Notes on a minibinder for an N-acetyltransferase domain from Eubacteriales

The most distinctive residue of this site is an arginine on the target, sitting where an exposed strand runs out into a loop, with a second arginine close by on a neighboring strand. Around this positive patch lie nonpolar isoleucines, a valine and a proline, so a binder here had to answer charge and grease within a small area. The target was an N-acetyltransferase domain-containing protein from Eubacteriales, and the binder was a small helical protein of 81 residues. Every structure and every binding outcome described here was computed by a structure prediction model, and none was measured.

Target sequence: MELVKLTHENLDREHICCAISNNKDIQVIFFAVDNDRIVGIIDFRHTLNDFLKDLGHCGYSVRPSERRKGFATEMLRQLLEIAKKTGMNELHLSVERKNEPAVKTIIRNGGVYERSFEIDGEQADIYRIALSE

Starting binder sequence: MDYFKELEKIAEKVKGIPDPKEAIIKLGEALLKKFGSDFLKNYNLSTKQTIVLIMLDIIEALKKGEPPPNEKEIYKLIEKR

Folding the sequences together gives this model.
């Protein structure tokens, strides 16, 4: 599995990219590709503004037909390597508390609880992952 | 509007397209034409990503001649994201 960055050349399919992005100028979108098949989508926001603080530095989804194959853990692991190369010291992840599989993925990648908040009536938590050596 | 029934209708229209890349592009175009960019504007980013990935699985099922997931199954897939 590899992460394939969406670029300006890929935005010739901009209708699809606009459908999955709210702030295209401050986030980078990757398709997760395994054996020439899209298995997921992960986005990365290097800098958090007041809007993004409760959304964290990334969000990801695994293709339903490809779930329970470890792709979520591998997608996050590869994104952490990308974030580390940018000089980031830590990455923040937002997760709904009831989403146990996503919480496990975060913890497996070294996530430490930081704080809680409410979004759309649901309890959510922020985890941080240290990227510095 | 029943967005998941509209997704099924749109996926059925692209079923006859043999090239998977062309089918995905035509699916995306049909969604944006039917609903505009506002269809997904009010969803959080994770839900938007999940919906796009569900559309890919619907297209694949239709191309194989298999039944796509029904409405209840789609809601469960979104909830499990």
């Amino acid at each position: 599995m590899e992460l394939v960055k969406l670029t300006h050349e890929n935005l010739d399919r901009e209708h699809i990219c606009c459908a999955i992005s709210n702030n295209k100028d401050i986030q980078v979108i990757f398709f997760a590709v395994d054996n020439d098949r899209i298995v997921g989508i992960i986005d990365f926001r290097h800098t958090l503004n007041d809007f993004l603080k409760d959304l964290g530095h990334c969000g990801y989804s695994v293709r339903p037909s490809e779930r329970r194959k470890g792709f979520a853990t591998e997608m996050l692991r590869q994104l952490l390597e990308i974030a580390k190369k940018t000089g980031m010291n830590e990455l923040h992840l937002s997760v709904e508390r009831k989403n146990e599989p996503a919480v496990k993925t975060i913890i497996r990648n070294g996530g430490v609880y930081e704080r809680s908040f409410e979004i759309d009536g649901e309890q959510a938590d922020i985890y941080r992952i240290a990227l510095s050596e | 509007m029943d967005y998941f029934k509209e997704l099924e209708k749109i996926a059925e229209k692209v079923k006859g397209i043999p090239d998977p890349k062309e089918a995905i592009i035509k699916l995306g175009e049909a969604l944006l034409k039917k609903f505009g960019s506002d269809f997904l504007k009010n969803y959080n980013l994770s839900t938007k990503q999940t919906i796009v990935l569900i559309m890919l699985d619907i297209i694949e099922a239709l191309k194989k001649g298999e039944p796509p997931p029904n409405e209840k199954e789609i809601y469960k897939l979104i909830e499990k994201r």

The arginine was R63 of the target, and its neighbor was R37. In the starting design, helix 4 of the binder did most of the work. Its D57 and E60 formed salt bridges with R63, and E60 also reached R37. Its L53 lay in a nonpolar stretch made by the target's G40, I41, S61 and V62, with R63 at the edge. Its Q49 touched I41 and hydrogen-bonded to D43 and S61. Helix 2 met the target's H15 through L32, and helix 5 met P64 and R67 through L77. This starting design was the first template. Each candidate below was compared with the template of the moment, and replaced it only if it was predicted to be better.

The first candidate carried two changes, L56Q on helix 4 and L77E on helix 5. The predicted effect was strongly negative, and the template stayed as it was. In the template, the binder's L56 rested against the target's I38 and its backbone hydrogen-bonded to R63, while L77 rested against P64 and its backbone hydrogen-bonded to R67. With both changes in place, the model could not settle the binder on the site. A likely reason is that two nonpolar side chains facing nonpolar neighbors had become polar, though the pair does not show which loss mattered more.

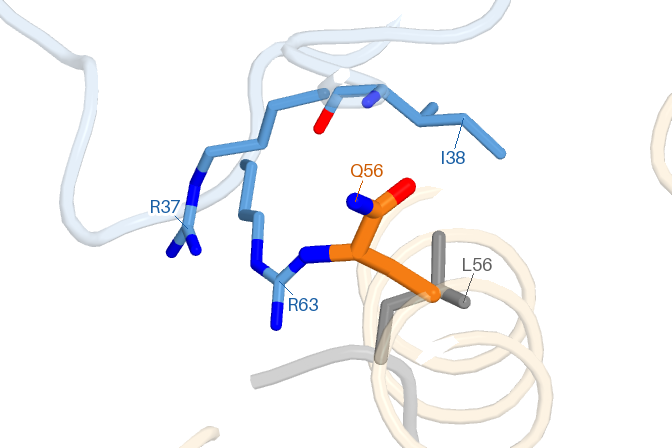
Close-up of the change L56Q, with the old side chain in gray, the new one in orange and the target's R37, I38 and R63 in blue. The close-ups each come from a single predicted structure, whose polar contacts are dashed; the text follows the consensus of the predictions, so the two can differ.

The next candidate made one change in the middle of helix 4, L53A. Here too the predicted effect was strongly negative, and the template was kept. The binder's L53 had touched five target residues, G40, I41, S61, V62 and R63. For the alanine version no reliable placement was found. Alanine is also nonpolar but much smaller, so the probable cause was lost bulk at a spot where the leucine had filled space.

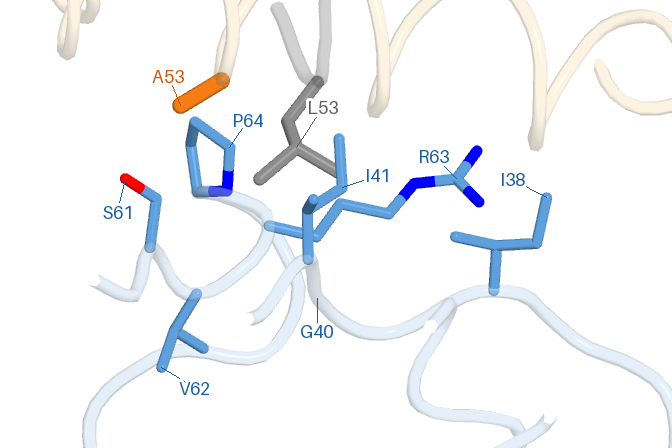
Close-up of L53A, laid onto the earlier design's pose, with the target's I38, G40, I41, S61, V62, R63 and P64.

On helix 2, a candidate then carried the change L32E. The predicted effect was positive, and this design became the new template. L32 had rested against the target's H15; E32 kept that contact and added a hydrogen bond to the same histidine. Elsewhere, the binder's F39 and M55 came to touch I16, and K48 hydrogen-bonded to the backbone of A19, while S46 and T50 lost their hydrogen bonds to S61. The gain may reflect polarity, since an acid can pair with a histidine in a way that leucine cannot.

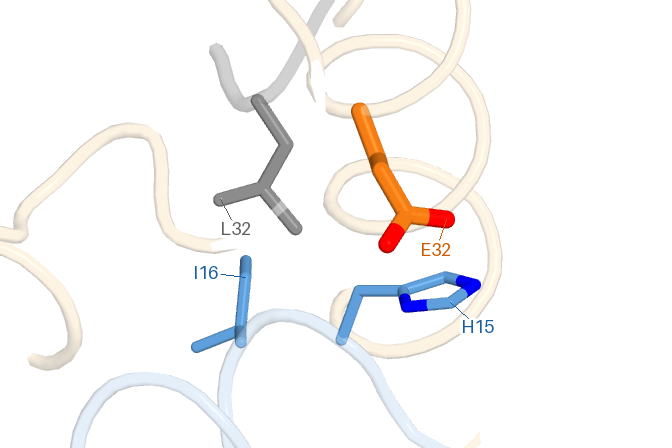
Close-up of L32E, with the target's H15 and I16.

Two changes came together in the following candidate, Q49M on helix 4 and I78F on helix 5. Its predicted effect was positive as well, so both changes were carried forward in a new template. Q49 had touched I41 and hydrogen-bonded to D43 and S61. M49 gave up those hydrogen bonds and lay against I41, I42, D43 and Y60. Position 78 had no steady contact with the target before or after. T50 regained its hydrogen bond to S61, N70 met P64 and E73 formed a salt bridge with R67, while E32 no longer touched H15. A nonpolar methionine plausibly suited the isoleucines and the tyrosine ring, but the share due to I78F is unknown.

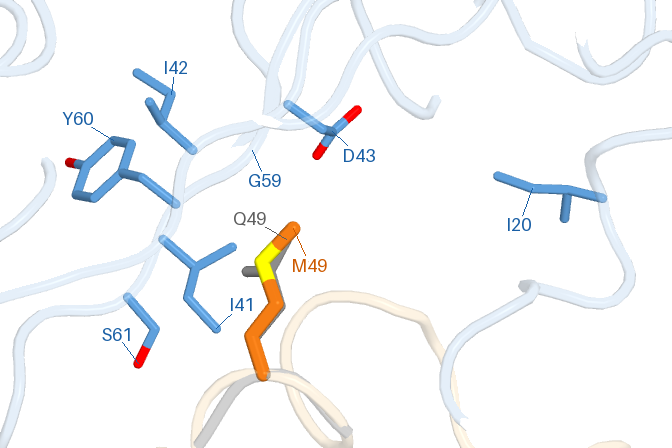
Close-up of Q49M, with the target's I20, I41, I42, D43, G59, Y60 and S61.

E60M, also on helix 4, was the single change in the next candidate. Against the template, the predicted effect was strongly negative, and the change was dropped. The binder's E60 had formed salt bridges with both R37 and R63. Methionine is of similar length but has no charge, and the model found no dependable pose with it. The inference is that the two arginines needed a negative partner here.

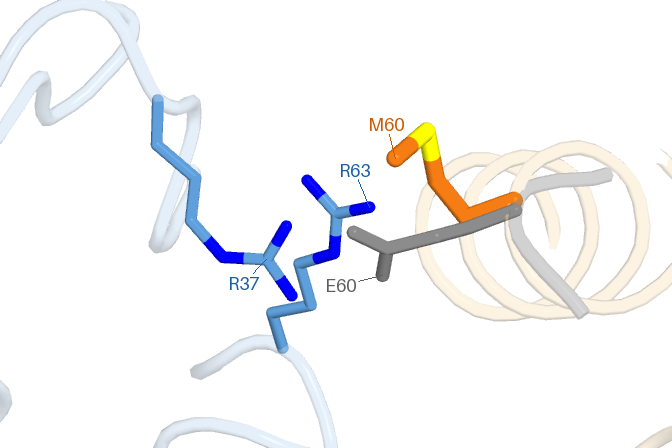
Close-up of E60M, laid onto the earlier design's pose, with the target's R37 and R63.

The next candidate paired L40S on helix 3 with D57N on helix 4. A strongly negative predicted effect followed, leaving the template unchanged. L40 had made only a slight contact with the target's A19. D57 had been far busier, with salt bridges to R37 and R63, contacts with R63 and S65, and hydrogen bonds to both the side chain and the backbone of S65. Asparagine is close to aspartate in size but neutral, so lost charge may explain the failure to find a firm pose. Because L40S was present too, the blame cannot be assigned with certainty.

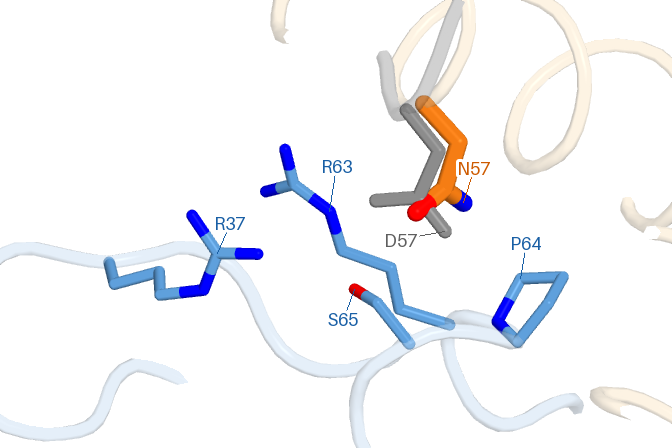
Close-up of D57N, laid onto the earlier design's pose, with the target's R37, R63, P64 and S65.

Position 49 came up again with M49F. This time the predicted effect was roughly neutral, and the template was retained. F49 kept the methionine's contacts with I41, I42, D43 and Y60 and added I20 and G59, while the binder's L45 lost its touch on D43. Both side chains are large and nonpolar, which probably explains why the exchange cost little and gained little.

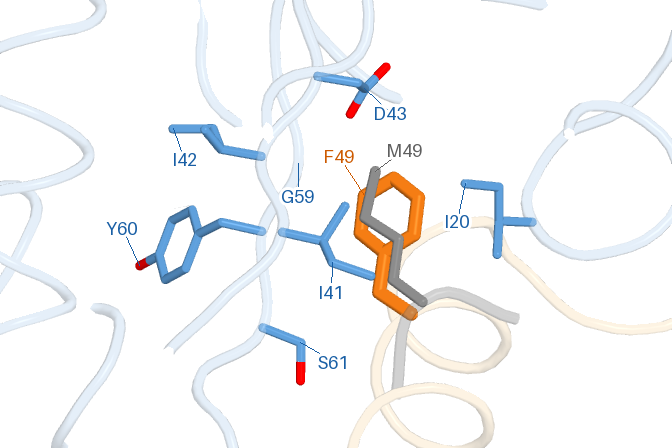
Close-up of M49F, with the target's I20, I41, I42, D43, G59, Y60 and S61.

L53Y returned to the center of helix 4 with a larger side chain. The predicted effect was strongly negative, and L53 stayed in the template. On paper the tyrosine looked generous: it kept every contact of the leucine, added P64, and hydrogen-bonded to S61 and to the backbones of I41 and S61. Yet the whole pose shifted, L45 lost D43, and M49 lost both D43 and Y60. Tyrosine's extra size may have forced that shift, a reminder that a longer contact list at one residue does not guarantee a better design.

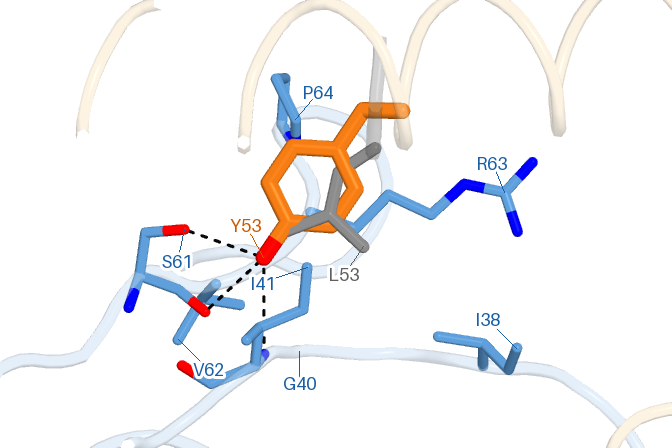
Close-up of L53Y, with the target's I38, G40, I41, S61, V62, R63 and P64.

Near the start of helix 4, the next candidate made the change L45F. The predicted effect was close to zero, and the template did not change. The binder's L45 had touched the target's D43, whereas F45 touched Q27 and R45 of the target instead. M49 also gained I20, and V52 gained I16. One nonpolar side chain had replaced another, which may be why the edge of the interface tolerated the swap.

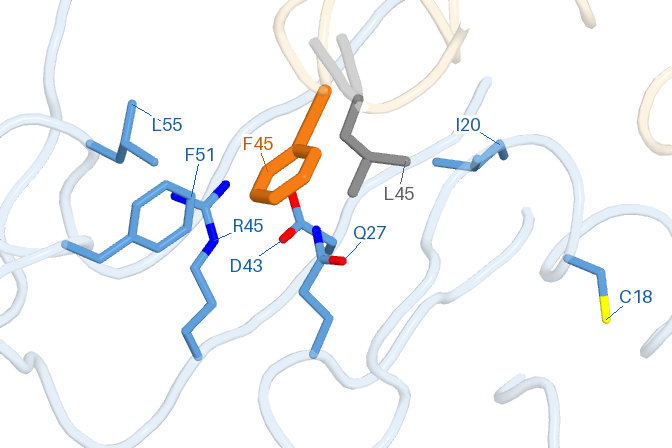
Close-up of L45F, with the target's C18, I20, Q27, D43, R45, F51 and L55.

K48M on helix 4 and E73D on helix 5 were then tried together. The combination had a strongly negative predicted effect, and neither change was kept. The contacts do not account for this. K48 had only grazed A19, and M48 grazed A19 and I20. D73 preserved the salt bridge that E73 had made with the target's R67. It remains open which change did the harm.

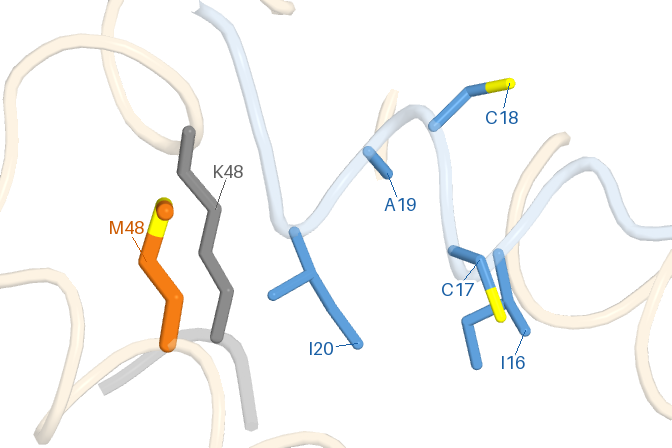
Close-up of K48M, with the target's I16, C17, C18, A19 and I20.

The change T50V, one helical turn before I54, made up the next candidate. The predicted effect was negative, though not among the most severe, and the threonine stayed. T50 had hydrogen-bonded to the target's S61; V50 had only faint contact with S61 and R67. Valine is nearly the same size as threonine but lacks its hydroxyl group, so the lost hydrogen bond is the likeliest reason.

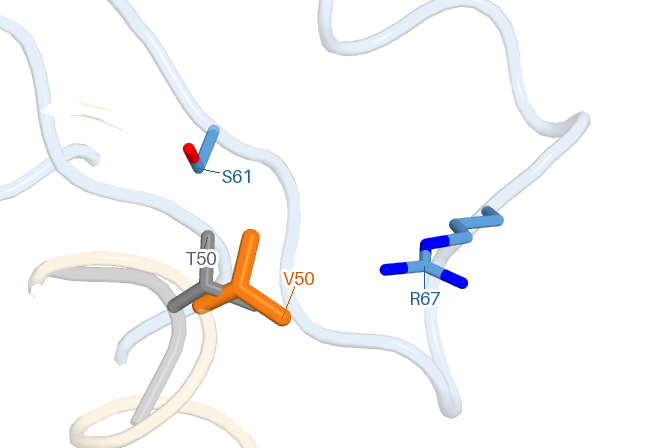
Close-up of T50V, with the target's S61 and R67.

I54K put a charged side chain on the same helix. The predicted effect was strongly negative, and I54 was kept. Both the isoleucine and the lysine touched the target's P64. Around them, E32 regained H15 and V52 met I16, but N70 lost P64 and E73 lost its salt bridge with R67. A plausible reason is charge: the lysine brought a positive group to a part of the target that already held R63 and R67.

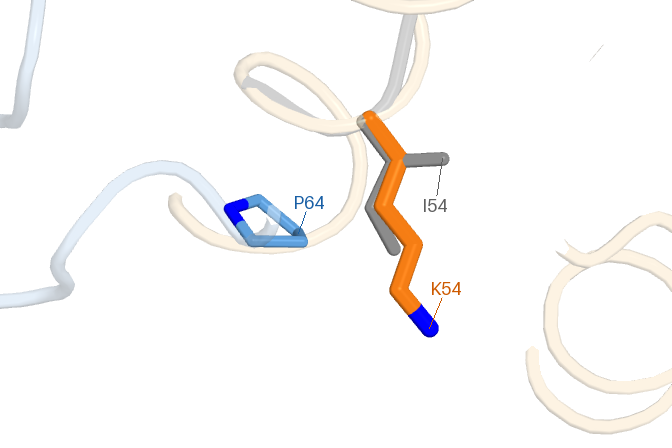
Close-up of I54K, with the target's P64.

In the next candidate, E32S on helix 2 was joined by D57L on helix 4. The predicted effect was strongly negative, and the template stood. By this stage E32 had no steady contact with the target, while D57 still held its salt bridges to R37 and R63 and its hydrogen bonds to S65. The model could not place this version with any assurance. Leucine cannot answer the arginines' charge, which fits the result seen with D57N, but a second change was again present, so the reading stays tentative.

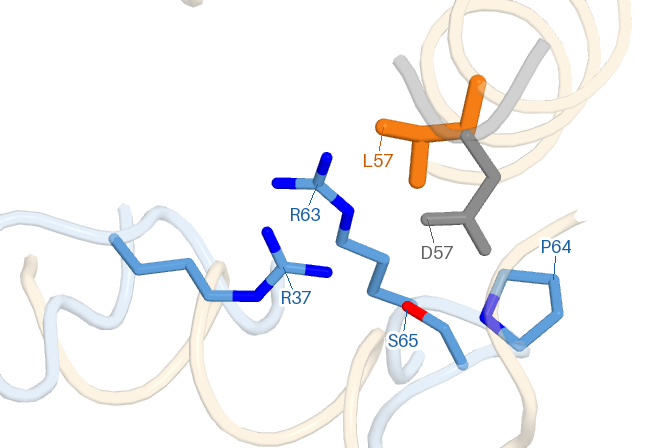
Close-up of D57L, laid onto the earlier design's pose, with the target's R37, R63, P64 and S65.

L40E on helix 3 and E60Y on helix 4 formed another pair. For these two the predicted effect was strongly negative, and the template was unaltered. L40 had made its slight contact with A19, and E60 its salt bridges with R37 and R63. No trustworthy pose emerged. Tyrosine, like the methionine tried earlier at position 60, carries no negative charge, so the lost salt bridges probably contributed, whatever L40E added.

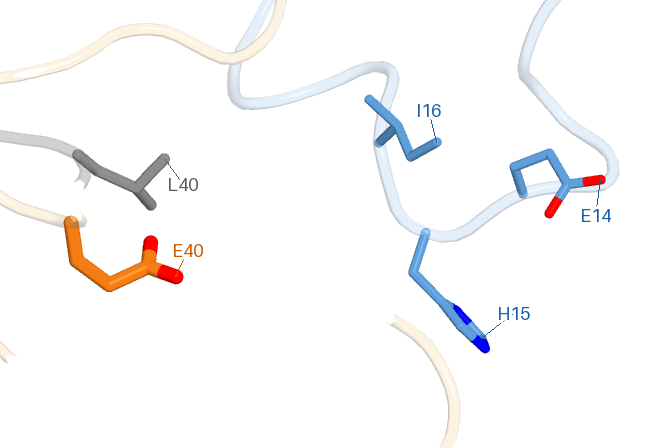
Close-up of L40E, with the target's E14, H15 and I16.

Helix 5 was the setting for E73P. Its predicted effect was strongly negative, and the glutamate remained. E73 had formed a salt bridge with the target's R67, and P73 had no steady contact at all. F39 and V52 gained I16 and E71 gained P64, but M49 lost D43 and N70 lost P64. The missing negative charge is one likely reason. Proline also fits poorly inside helices in general, so this change alone does not test charge cleanly.

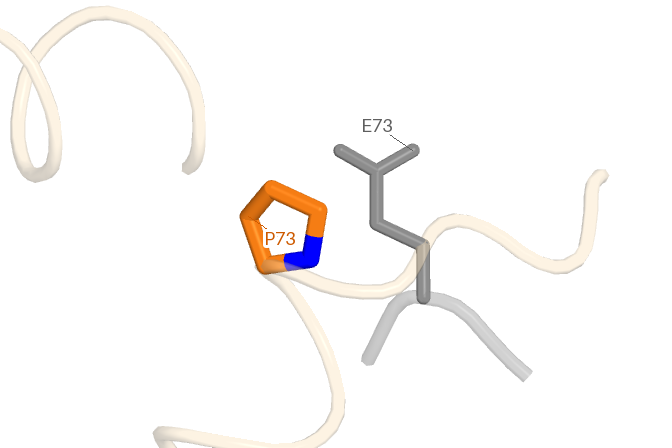
Close-up of E73P, with the old binder laid onto the new pose and no target residue close enough to be drawn.

The same position was then changed by E73R. Again the predicted effect was strongly negative, and the template was kept. In place of a salt bridge, the binder's R73 now sat near the target's R67, like charge facing like charge. M49 gained I20 and N70 lost P64. Repulsion between the two arginines is the simplest inference.

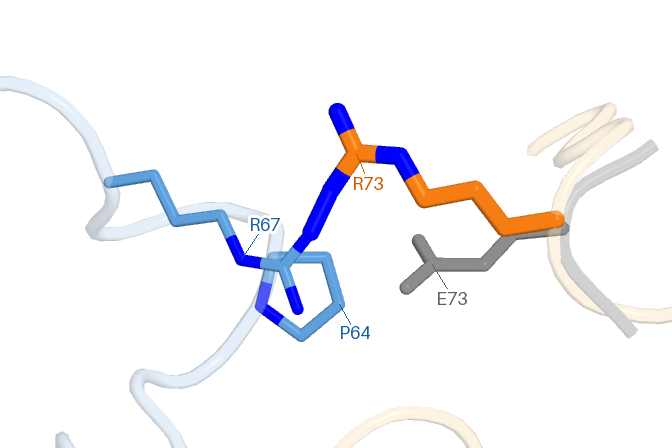
Close-up of E73R, with the target's P64 and R67.

L53N came next, at the center of helix 4. The predicted effect was strongly negative, so the leucine held its place. Asparagine is not far from leucine in size, but it is polar, and the model found no convincing pose for it among G40, I41, S61, V62 and R63. Polarity in a largely nonpolar spot is the probable fault, which complements the lesson of L53A, where the side chain was nonpolar but too small.

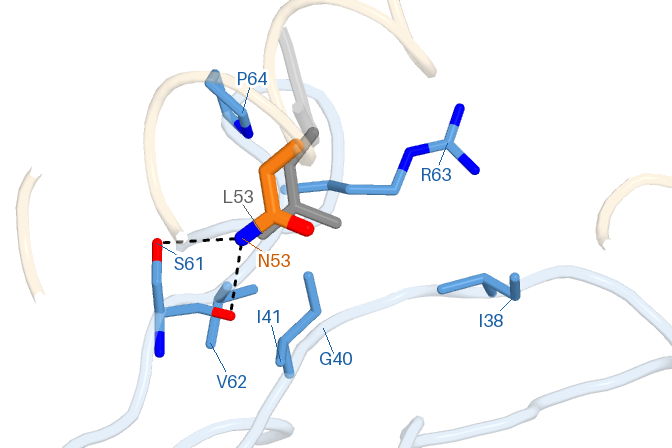
Close-up of L53N, with the target's I38, G40, I41, S61, V62, R63 and P64.

On helix 2, the next candidate carried P20E. The predicted effect was positive, and this design became the template. P20 had made no steady contact. E20 touched the target's I38, hydrogen-bonded to its backbone and formed a salt bridge with R63. The binder's K21 also reached F31, and K80 formed a salt bridge with E96, while L56 lost its backbone hydrogen bond to R63. A new negative charge beside R63 probably explains much of the gain.

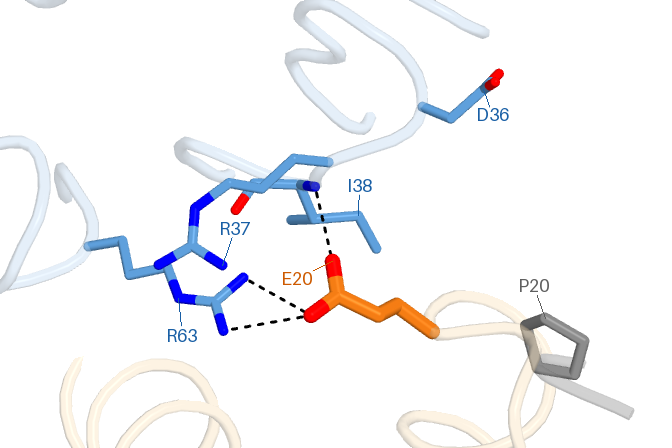
Close-up of P20E, with the target's D36, R37, I38 and R63.

V52I on helix 4 and N70Q in the loop before helix 5 were made together. The predicted effect was strongly negative, and neither was carried forward. I52 gained contacts with I20 and I41 where V52 had none that were steady, and L56 regained its backbone hydrogen bond to R63. Q70, however, lost the contact that N70 had made with P64. The contacts do not clearly explain so large a drop, and the pair leaves the two changes unseparated.

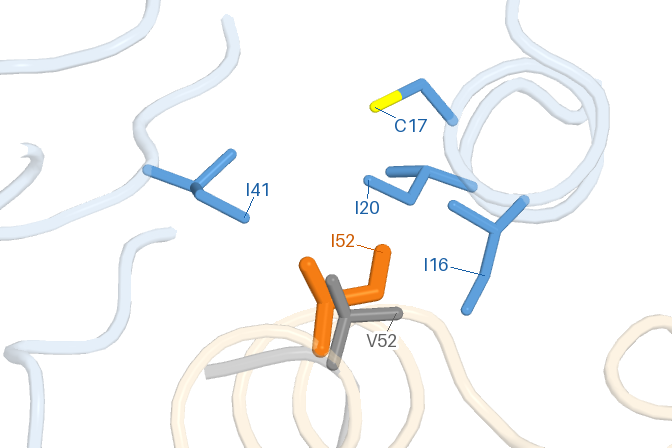
Close-up of V52I, with the target's I16, C17, I20 and I41.

The best design overall was therefore the one that introduced P20E, which also carried L32E, Q49M and I78F. Compared with the starting design, its predicted effect was strongly positive, and its modelled interface was confident.

Final binder sequence: MDYFKELEKIAEKVKGIPDEKEAIIKLGEALEKKFGSDFLKNYNLSTKMTIVLIMLDIIEALKKGEPPPNEKEIYKLFEKR

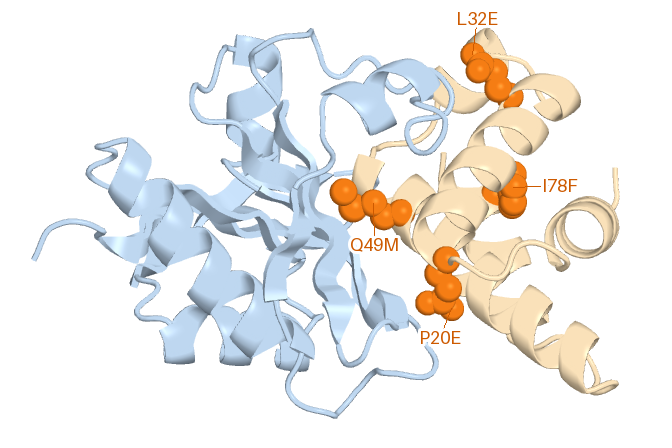
The whole final complex, with the target in pale blue, the binder in pale orange and the side chains that differ from the start as orange spheres.

What did this target want from a binder? Above all, the predictions favored negative charge around R63 and R37. E60 was the clearest case, since the neutral E60M failed alone. D57 probably played a similar part, although both of its replacements came with a second change. E20 added another acid beside R63. At position 73, facing R67, the predictions favored glutamate over arginine or proline; whether aspartate would serve is unsettled, because it was tried only alongside K48M.

Between these charges, the predictions favored a nonpolar side chain of leucine's size at position 53. Alanine, asparagine and tyrosine all fared far worse there. At position 49 a large nonpolar side chain was favored against I41, I42 and Y60, with methionine and phenylalanine about equal. Position 45 accepted leucine or phenylalanine. Position 54 was better nonpolar than as lysine, and position 50 favored threonine, which could hydrogen-bond to S61. L56 probably belonged with the nonpolar group, but its only test was shared with L77E.

Some positions stayed uncertain. L32E helped when it was introduced, yet E32 had no steady contact in the final model, although its neighbor E29 touched H15. The effects of changes at 40, 48, 52, 70 and 78 were never separated from those of their partners. For a new binder to this site, the predictions favored keeping acids near the arginines and fitted nonpolar side chains between them, and avoiding added positive charge near R63 and R67, polar or badly sized replacements at position 53, and judging a change only by how many contacts it gained.